Minibinder variants against an FMN-binding domain protein

The target was an FMN-binding domain-containing protein from Bacillota, possibly a single domain of it. Its site was a largely hydrophobic surface formed by helical residues and neighbouring loops, with several glutamates alongside.

Target sequence: MKKYLMFLLILSQLQFTSCMKREVIYKEGSYIGIGEGHIGTIKISLVTDSYSIKEIKVLEDEEIPVIAEIVYKKIPKEVIRKNSGEVEAVTGATYTSRGLIDAINDALNKARINNNQ

Starting minibinder, 76 residues: MSPEDAREAERLKQLFLAAYGNHLRAQSVKMKKIYAKEAMSYFKNYLIVKGYSKKKIKRWARILRQMQEKNIAAAQ

In silico complex, binder last:
């Protein structure tokens, strides 16, 4: 009886030796990014943990009212969801979208642990 | 800004978003031009109610016109 119980405990321990590894891709922190929008410079802050983008805030801009609000709602959401700065421009707001995406990728370049390029 | 002005600004913003959305979705150049005109009117009135200067309104209206003209050209 004790022999089989000890064997079962050993077998249960072996089940925990298989681990799923998440690759660490970011230096955890807060980063500033800058891009050129339609009217002027867009400045953002971007927060990461070791694995994911957690938060993006627009700090400064001069972009066209109302349309810029759409861009600032949609693009940060998509970047966080995809964990990537490779997102599409907002239809009908291409230049503001590009400037924001460029600012985000500027910040992400600073965050990456192994930036070979 | 008064509560009445805030409600009017919000109404004009929603009308602009609808007209600009229709401008983007319209299949013909004729319809794109019609919706562009509507959207521009709502946009300018929104900025007036928000209290922006005439100089800023003129600048932003010019930029929106350039955006709308690019959208129309892409549909041809």
């Amino acid at each position: 009886m004790k022999k089989y119980l000890m064997f079962l405990l050993i077998l249960s321990q072996l089940q925990f030796t298989s681990c799923m590894k998440r690759e660490v891709i970011y230096k955890e922190g807060s980063y500033i990014g800058i891009g050129e929008g339609h009217i002027g410079t867009i400045k953002i802050s971007l927060v990461t943990d070791s694995y994911s983008i957690k938060e993006i805030k627009v700090l400064e801009d001069e972009e066209i009212p109302v349309i810029a609000e759409i861009v600032y709602k949609k693009i940060p959401k998509e970047v966080i969801r995809k964990n990537s700065g490779e997102v599409e421009a907002v239809t009908g707001a291409t230049y503001t979208s590009r400037g924001l995406i460029d600012a985000i990728n500027d910040a992400l370049n600073k965050a990456r642990i192994n930036n070979n390029q | 800004m008064s509560p009445e002005d805030a409600r009017e600004a919000e109404r004009l913003k929603q009308l602009f978003l609808a007209a600009y959305g229709n401008h983007l979705r319209a299949q013909s150049v004729k319809m794109k031009k019609i919706y562009a005109k509507e959207a521009m009117s709502y946009f300018k009135n929104y900025l007036i109610v928000k209290g922006y200067s005439k100089k800023k309104i003129k600048r932003w209206a010019r930029i929106l016109r350039q955006m709308q003209e690019k959208n129309i050209a892409a549909a041809q």

All structures and binding changes came from computational prediction, and none was measured.

In the starting model, the binder's three helices gathered around the target stretch Ile64, Pro65, Val66 and Ile67. Helix 1 also reached target Glu69, Thr91 and Gly92, while helix 3 met target His38, Ile39 and Tyr95. Each mutant was made by editing the running best binder, initially the starting design, and was compared with it.

The predicted effect of K13N with M67F on binding was strongly negative. In helix 1, binder Lys13 had lain against target Val66 and formed a salt bridge with Glu69; in helix 3, Met67 had rested on target His38 and Ile67. The mutant could not be placed reliably, so its contacts were unknown and neither edit could be singled out.

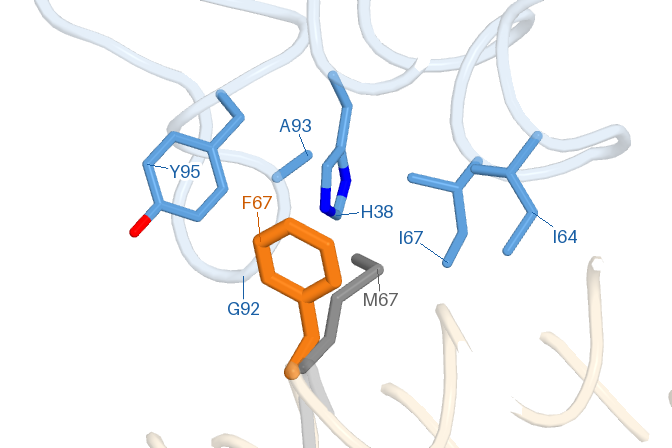
M67F laid onto the earlier pose near target His38, Ile67 and Tyr95, with the old side chain gray, the new one orange and target residues blue. These views use one predicted model apiece and draw its polar contacts as dashes; the description keeps to bonds found in a majority of the models.

As a variant of the running best, K13Q with M67Y was modelled as a much weaker binder. Binder Gln13 hydrogen-bonded to the backbone of target Val66 but had no charge to pair with Glu69. Binder Tyr67 left target His38 and Ile67 for Ile39. The pose shifted, and binder Tyr20 lost its hold on target Gly92. The new hydrogen bonds apparently did not repay these losses.

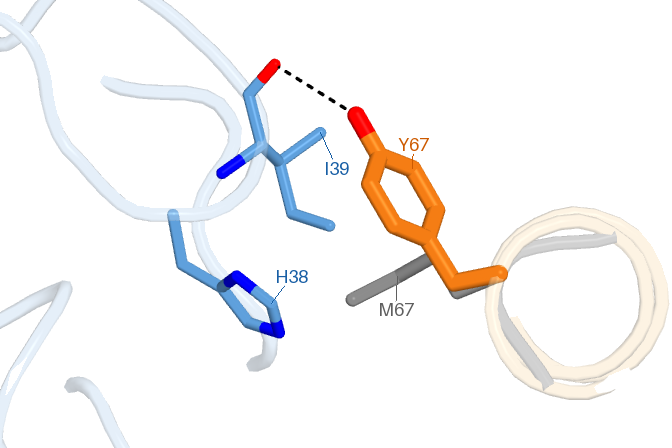
M67Y near target His38 and Ile39, with the old binder laid onto the new pose.

The annotation for Y20D with M67Q was strongly affinity-reducing, by prediction. Tyr20, in binder helix 1, had touched target Ile67 and hydrogen-bonded to the Gly92 backbone. No trustworthy complex emerged. Both edits put more polar groups where target Ile67 had been covered, a plausible cost because burying such groups strips them of water.

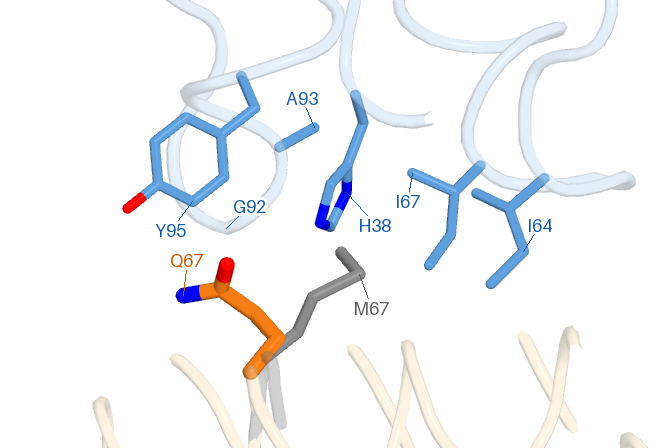
M67Q laid onto the earlier pose near target His38, Ile67 and Tyr95.

For the F43V mutant, expected binding was on par with the running best's. The smaller side chain in binder helix 2 touched target Val66 instead of Ile64. Binder Tyr52 and Trp60 gained contacts, while Lys13 and Leu17 slipped off target Val66. Gains and losses seemed to cancel, and the edit was not kept.

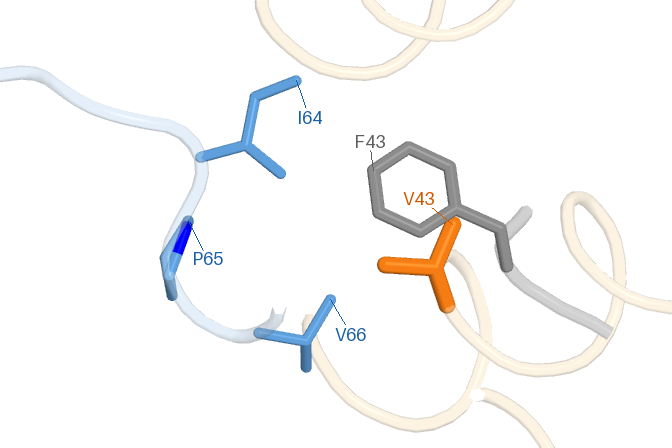
F43V beside target Ile64, Pro65 and Val66.

The L17Y mutant, in short, was predicted to bind about the same. In binder helix 1, tyrosine retained leucine's contact with target Val66, hydrogen-bonded to that residue's backbone and reached target Ile70. These extra contacts brought no evident benefit, and the binder kept Leu17.

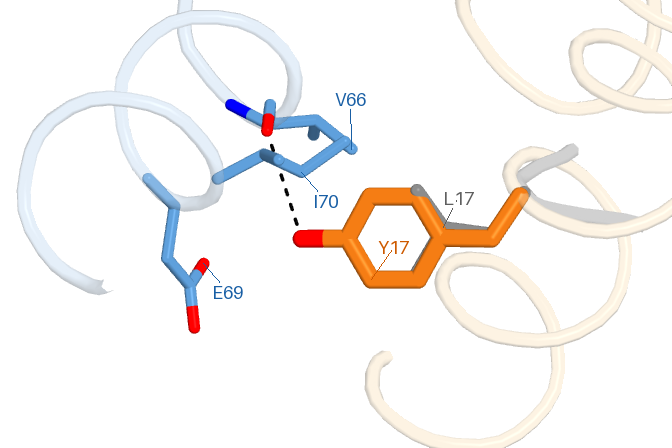
L17Y beside target Val66, Glu69 and Ile70.

Y46E with L64A versus the running best gave a large computed advantage to the running best. Binder Tyr46, in helix 2, had leaned on target Val66, whereas binder Leu64, in helix 3, had only grazed target Ile64 and Ile67. The mutant's placement was uncertain. A charge beside valine, or poorer packing within the binder, could have been responsible.

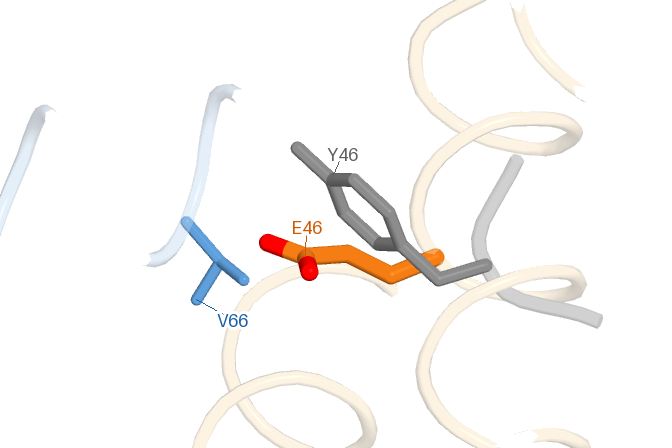
Y46E beside target Val66.

The modelled effect of L47K with N71H on binding was strongly negative. Leu47, in binder helix 2, had covered target Pro65, while Asn71, in helix 3, had made no lasting contact. No dependable pose was found. Lysine seemed a poor partner for the nonpolar proline ring, although that edit was not tested alone.

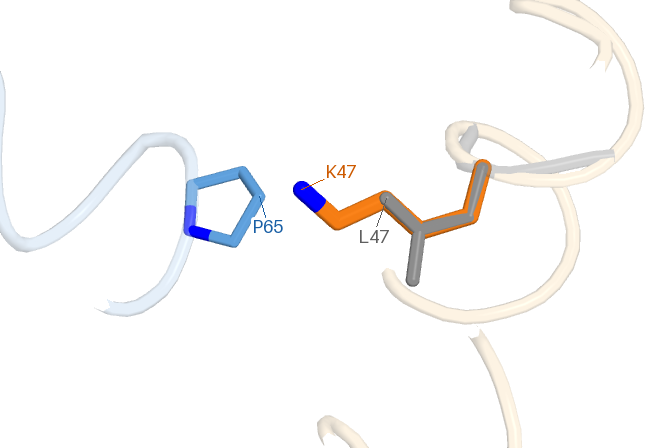
L47K laid onto the earlier pose beside target Pro65.

As a variant of the running best, Y20R with Y46I was predicted to be a weaker binder. Binder Arg20 still touched target Ile67 and hydrogen-bonded to Gly92, and binder Ile46 still met target Val66. However, binder Lys13 and Leu17 lost that valine, and binder Ile63 lost target His38. A new salt bridge from binder Lys50 to target Glu69 apparently could not offset the thinner packing.

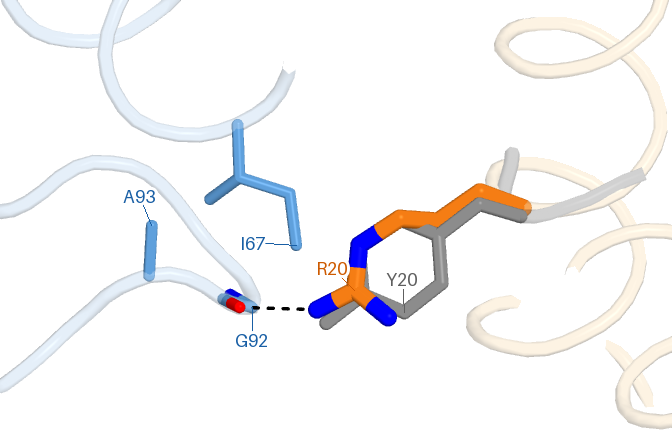
Y20R beside target Ile67, Gly92 and Ala93.

The computed annotation for K70E was affinity-enhancing. Lys70, in binder helix 3, had only hydrogen-bonded to target Tyr95; glutamate both hydrogen-bonded to it and lay against it. A carboxylate is a good acceptor for a tyrosine hydroxyl, and the shorter side chain may have fitted more closely. This mutant became the running best.

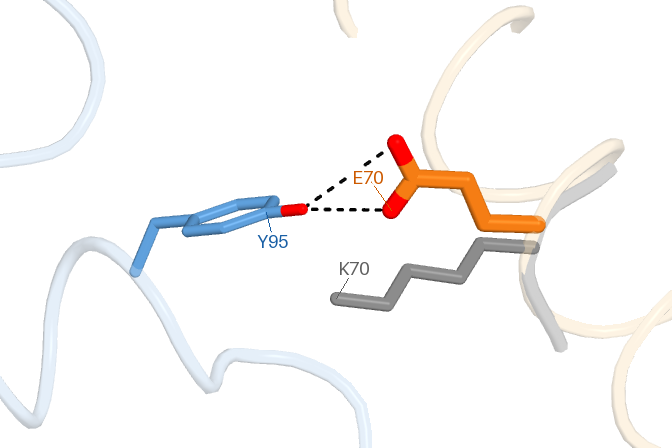
K70E beside target Tyr95.

For K13W with E70M, expected binding was far weaker than the running best's. The edits removed the binder's positive charge opposite target Glu69 and its carboxylate beside target Tyr95. Losing both polar links was a plausible cause, but the complex was too uncertain to show new contacts.

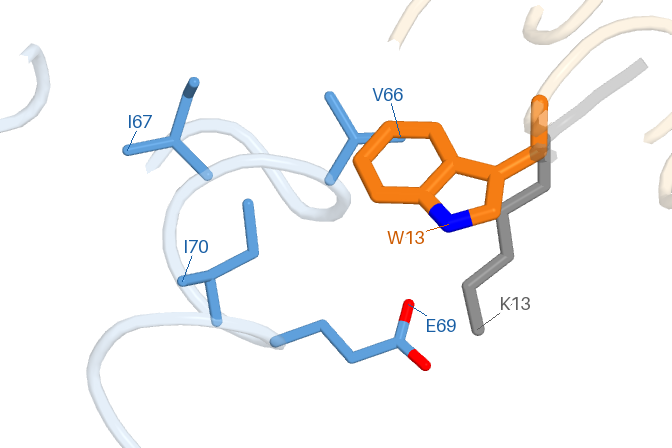
K13W near target Val66, Ile67, Glu69 and Ile70.

The upshot for K13L with L64V was much worse predicted binding. Binder Leu13 touched target Glu69 without a salt bridge and no longer met Val66. Binder Val64 settled against target Ile64, while binder Leu17 and Tyr20 lost packing elsewhere. Every replacement of Lys13 so far had fared badly, suggesting that its charge mattered, though each came with a second edit.

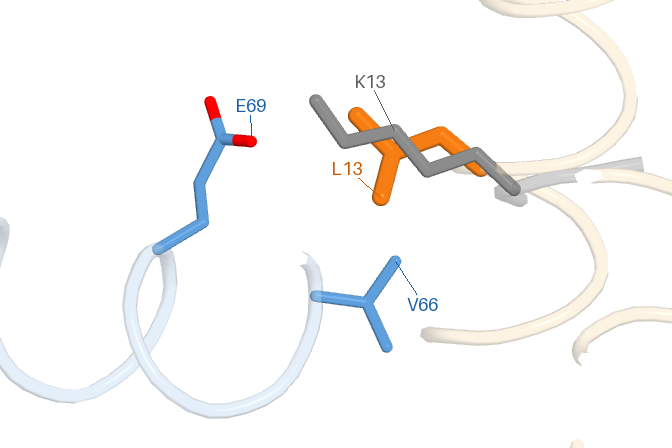
K13L beside target Val66 and Glu69.

Y20V versus the running best left the running best far ahead in modelled binding. Valine made no persistent target contact, whereas binder Tyr20 had packed against target Ile67 and Gly92 and hydrogen-bonded to the latter's backbone. This single edit isolated the position: valine was probably too short to reach the loop, and its side chain offered no hydrogen bond.

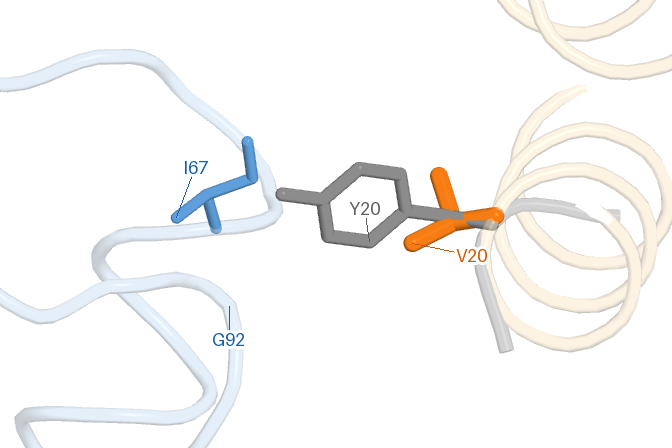
Y20V near target Ile67 and Gly92.

The predicted effect of Y46S with W60S on binding was strongly negative. Binder Tyr46 had covered target Val66, and Trp60, in binder helix 3, had covered target Ile64 and Pro65. The mutant had no convincing placement. Two small polar serines presumably could not replace so much aromatic surface.

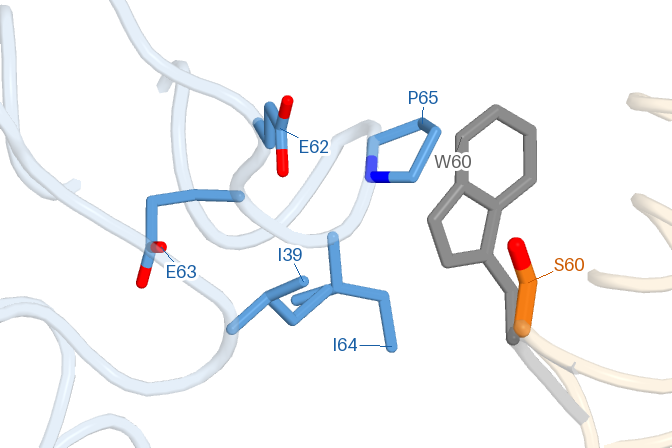
W60S laid onto the earlier pose near target Ile39, Glu62, Ile64 and Pro65.

As a variant of the running best, E38Q with F43L was computed to be a stronger binder. Both edits lay in binder helix 2, where position 38 had no stable target contact before or after and Leu43 retained phenylalanine's contact with target Ile64. The binder's loop residue Tyr52 now met target Pro65, and target Glu62 gained a salt bridge from binder Arg59 and a backbone hydrogen bond from binder Trp60.

A smaller residue at 43 may have let these neighbours approach. Yet F43V had produced the same Tyr52 and Trp60 contacts with no net gain, while losing packing on target Val66 that this mutant preserved. The share due to E38Q remained unknown, and both edits were carried forward.

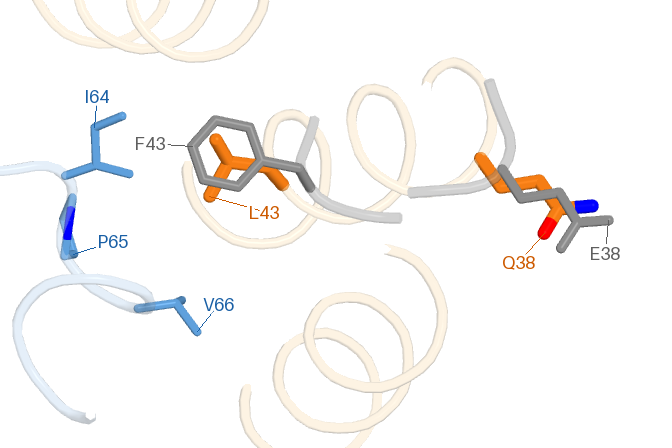
F43L and E38Q, shown with target Ile64, Pro65 and Val66.

Y20L with R59K was annotated in the prediction as sharply affinity-reducing. Lys59, in binder helix 3, preserved the salt bridge to target Glu62. Binder Leu20 touched target Ile67 but gave up both the packing and the hydrogen bond at Gly92. Given Y20V, that loss was the likelier cause.

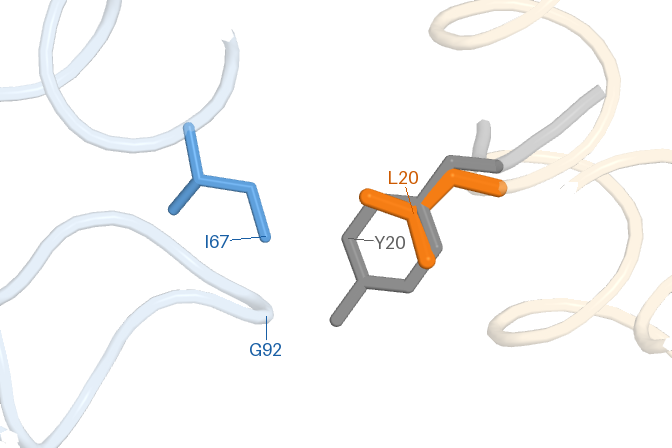
Y20L near target Ile67 and Gly92.

For the W60K mutant, expected binding was weaker than the running best's. Lysine kept tryptophan's contacts with target Ile64 and Pro65 and its hydrogen bond to the Glu62 backbone, although binder Tyr52 came off target Pro65. A thin, flexible chain probably covered the same partners less well than a broad indole ring.

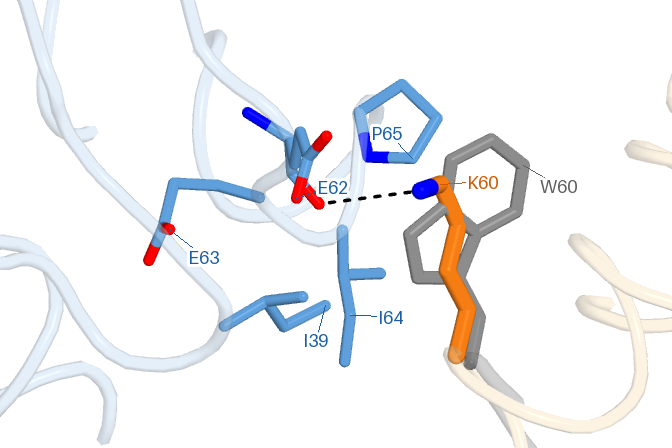
W60K near target Glu62, Ile64 and Pro65.

Put simply, R59I with I63G was predicted to bind better. Binder Ile59 gave up the salt bridge to target Glu62 and only brushed Ile39. One turn along helix 3, binder Gly63 scarcely reached target His38, Ile39 and Ile64, where isoleucine had packed. However, binder Trp60 gained packing against target Ile39 and Glu63 and a hydrogen bond to the Glu63 backbone. Removing nearby bulk may have let the tryptophan seat more fully. Neither edit was isolated, and both entered the running best.

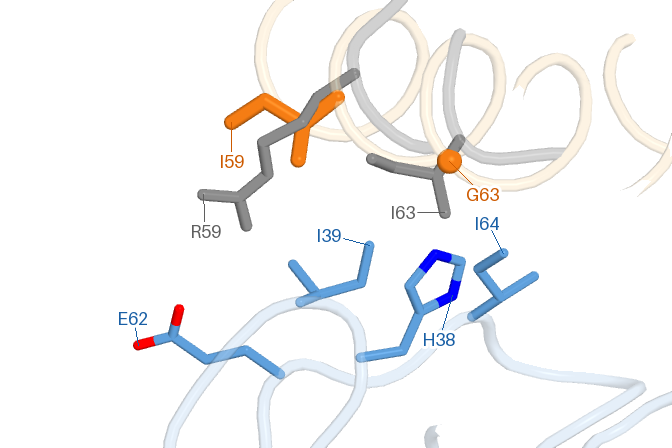
I63G and R59I near target His38, Ile39, Glu62 and Ile64.

L64P versus the running best gave a large predicted advantage to the running best. Proline pressed on target Ile67, which leucine had only skimmed, but binder Gln66 and Met67 both lost target His38, and binder Leu17 lost target Ile70. Proline lacks the backbone amide hydrogen that a helix uses, so it probably distorted helix 3.

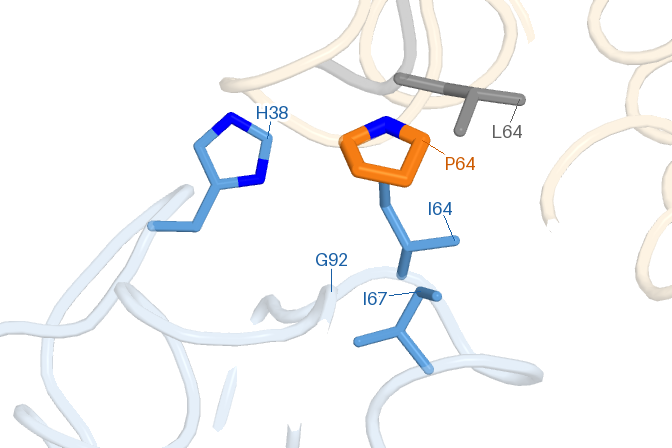
L64P near target His38, Ile64, Ile67 and Gly92.

The computed effect of K44E on binding was neutral. Neither lysine nor glutamate at this position in binder helix 2 engaged the target consistently, which probably explained why reversing the charge mattered so little. The edit was not kept.

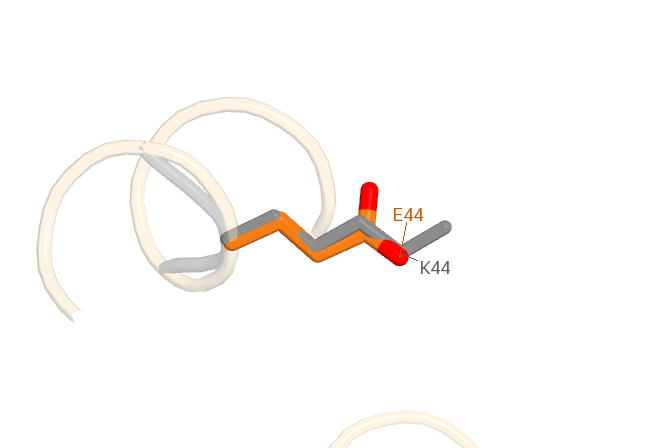
K44E, with no target residue close enough to be drawn.

The overall best design carried E38Q, F43L, R59I, I63G and K70E. It was predicted to bind far better than the start, with a confidently modelled interface.

Final sequence: MSPEDAREAERLKQLFLAAYGNHLRAQSVKMKKIYAKQAMSYLKNYLIVKGYSKKKIKIWARGLRQMQEENIAAAQ

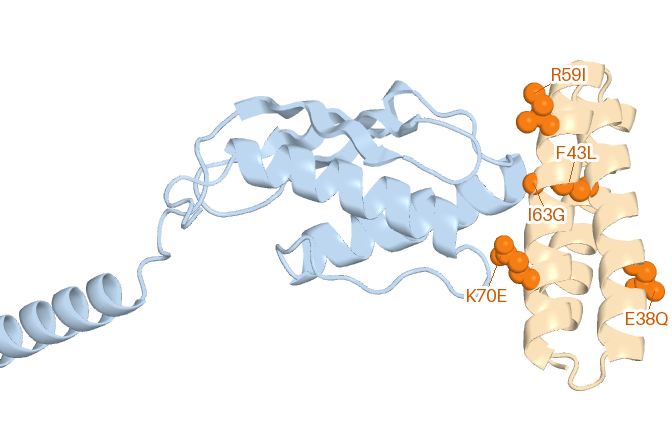
The whole final complex, with the target pale blue, the binder pale orange and the side chains that differ from the start as orange spheres.

The predictions favored hydrophobic cover over target Ile64 through Ile67, supplied by binder Phe16, Leu17, Leu43, Tyr46, Leu47, Tyr52 and Trp60. Single edits gave the clearest support to two binder aromatics: Tyr20, long enough to hydrogen-bond to the target Gly92 backbone, and Trp60, which combined broad packing with hydrogen bonds to the target Glu62 and Glu63 backbone. That tryptophan made its fullest contact with Ile59 and Gly63 beside it. Around this core, the predictions favored binder Glu70 against target Tyr95. On the weaker evidence of paired edits, they also favored binder Lys13 opposite target Glu69 and a flexible, nonpolar Met67 against target His38.

The binder tolerated tyrosine at 17, valine at 43 and glutamate at 44 without predicted gain. The predictions disfavored short or purely aliphatic residues at 20, lysine at 60, proline within helix 3, and paired edits that put charged or small polar side chains at 46 or 47, facing the target's hydrophobic stretch.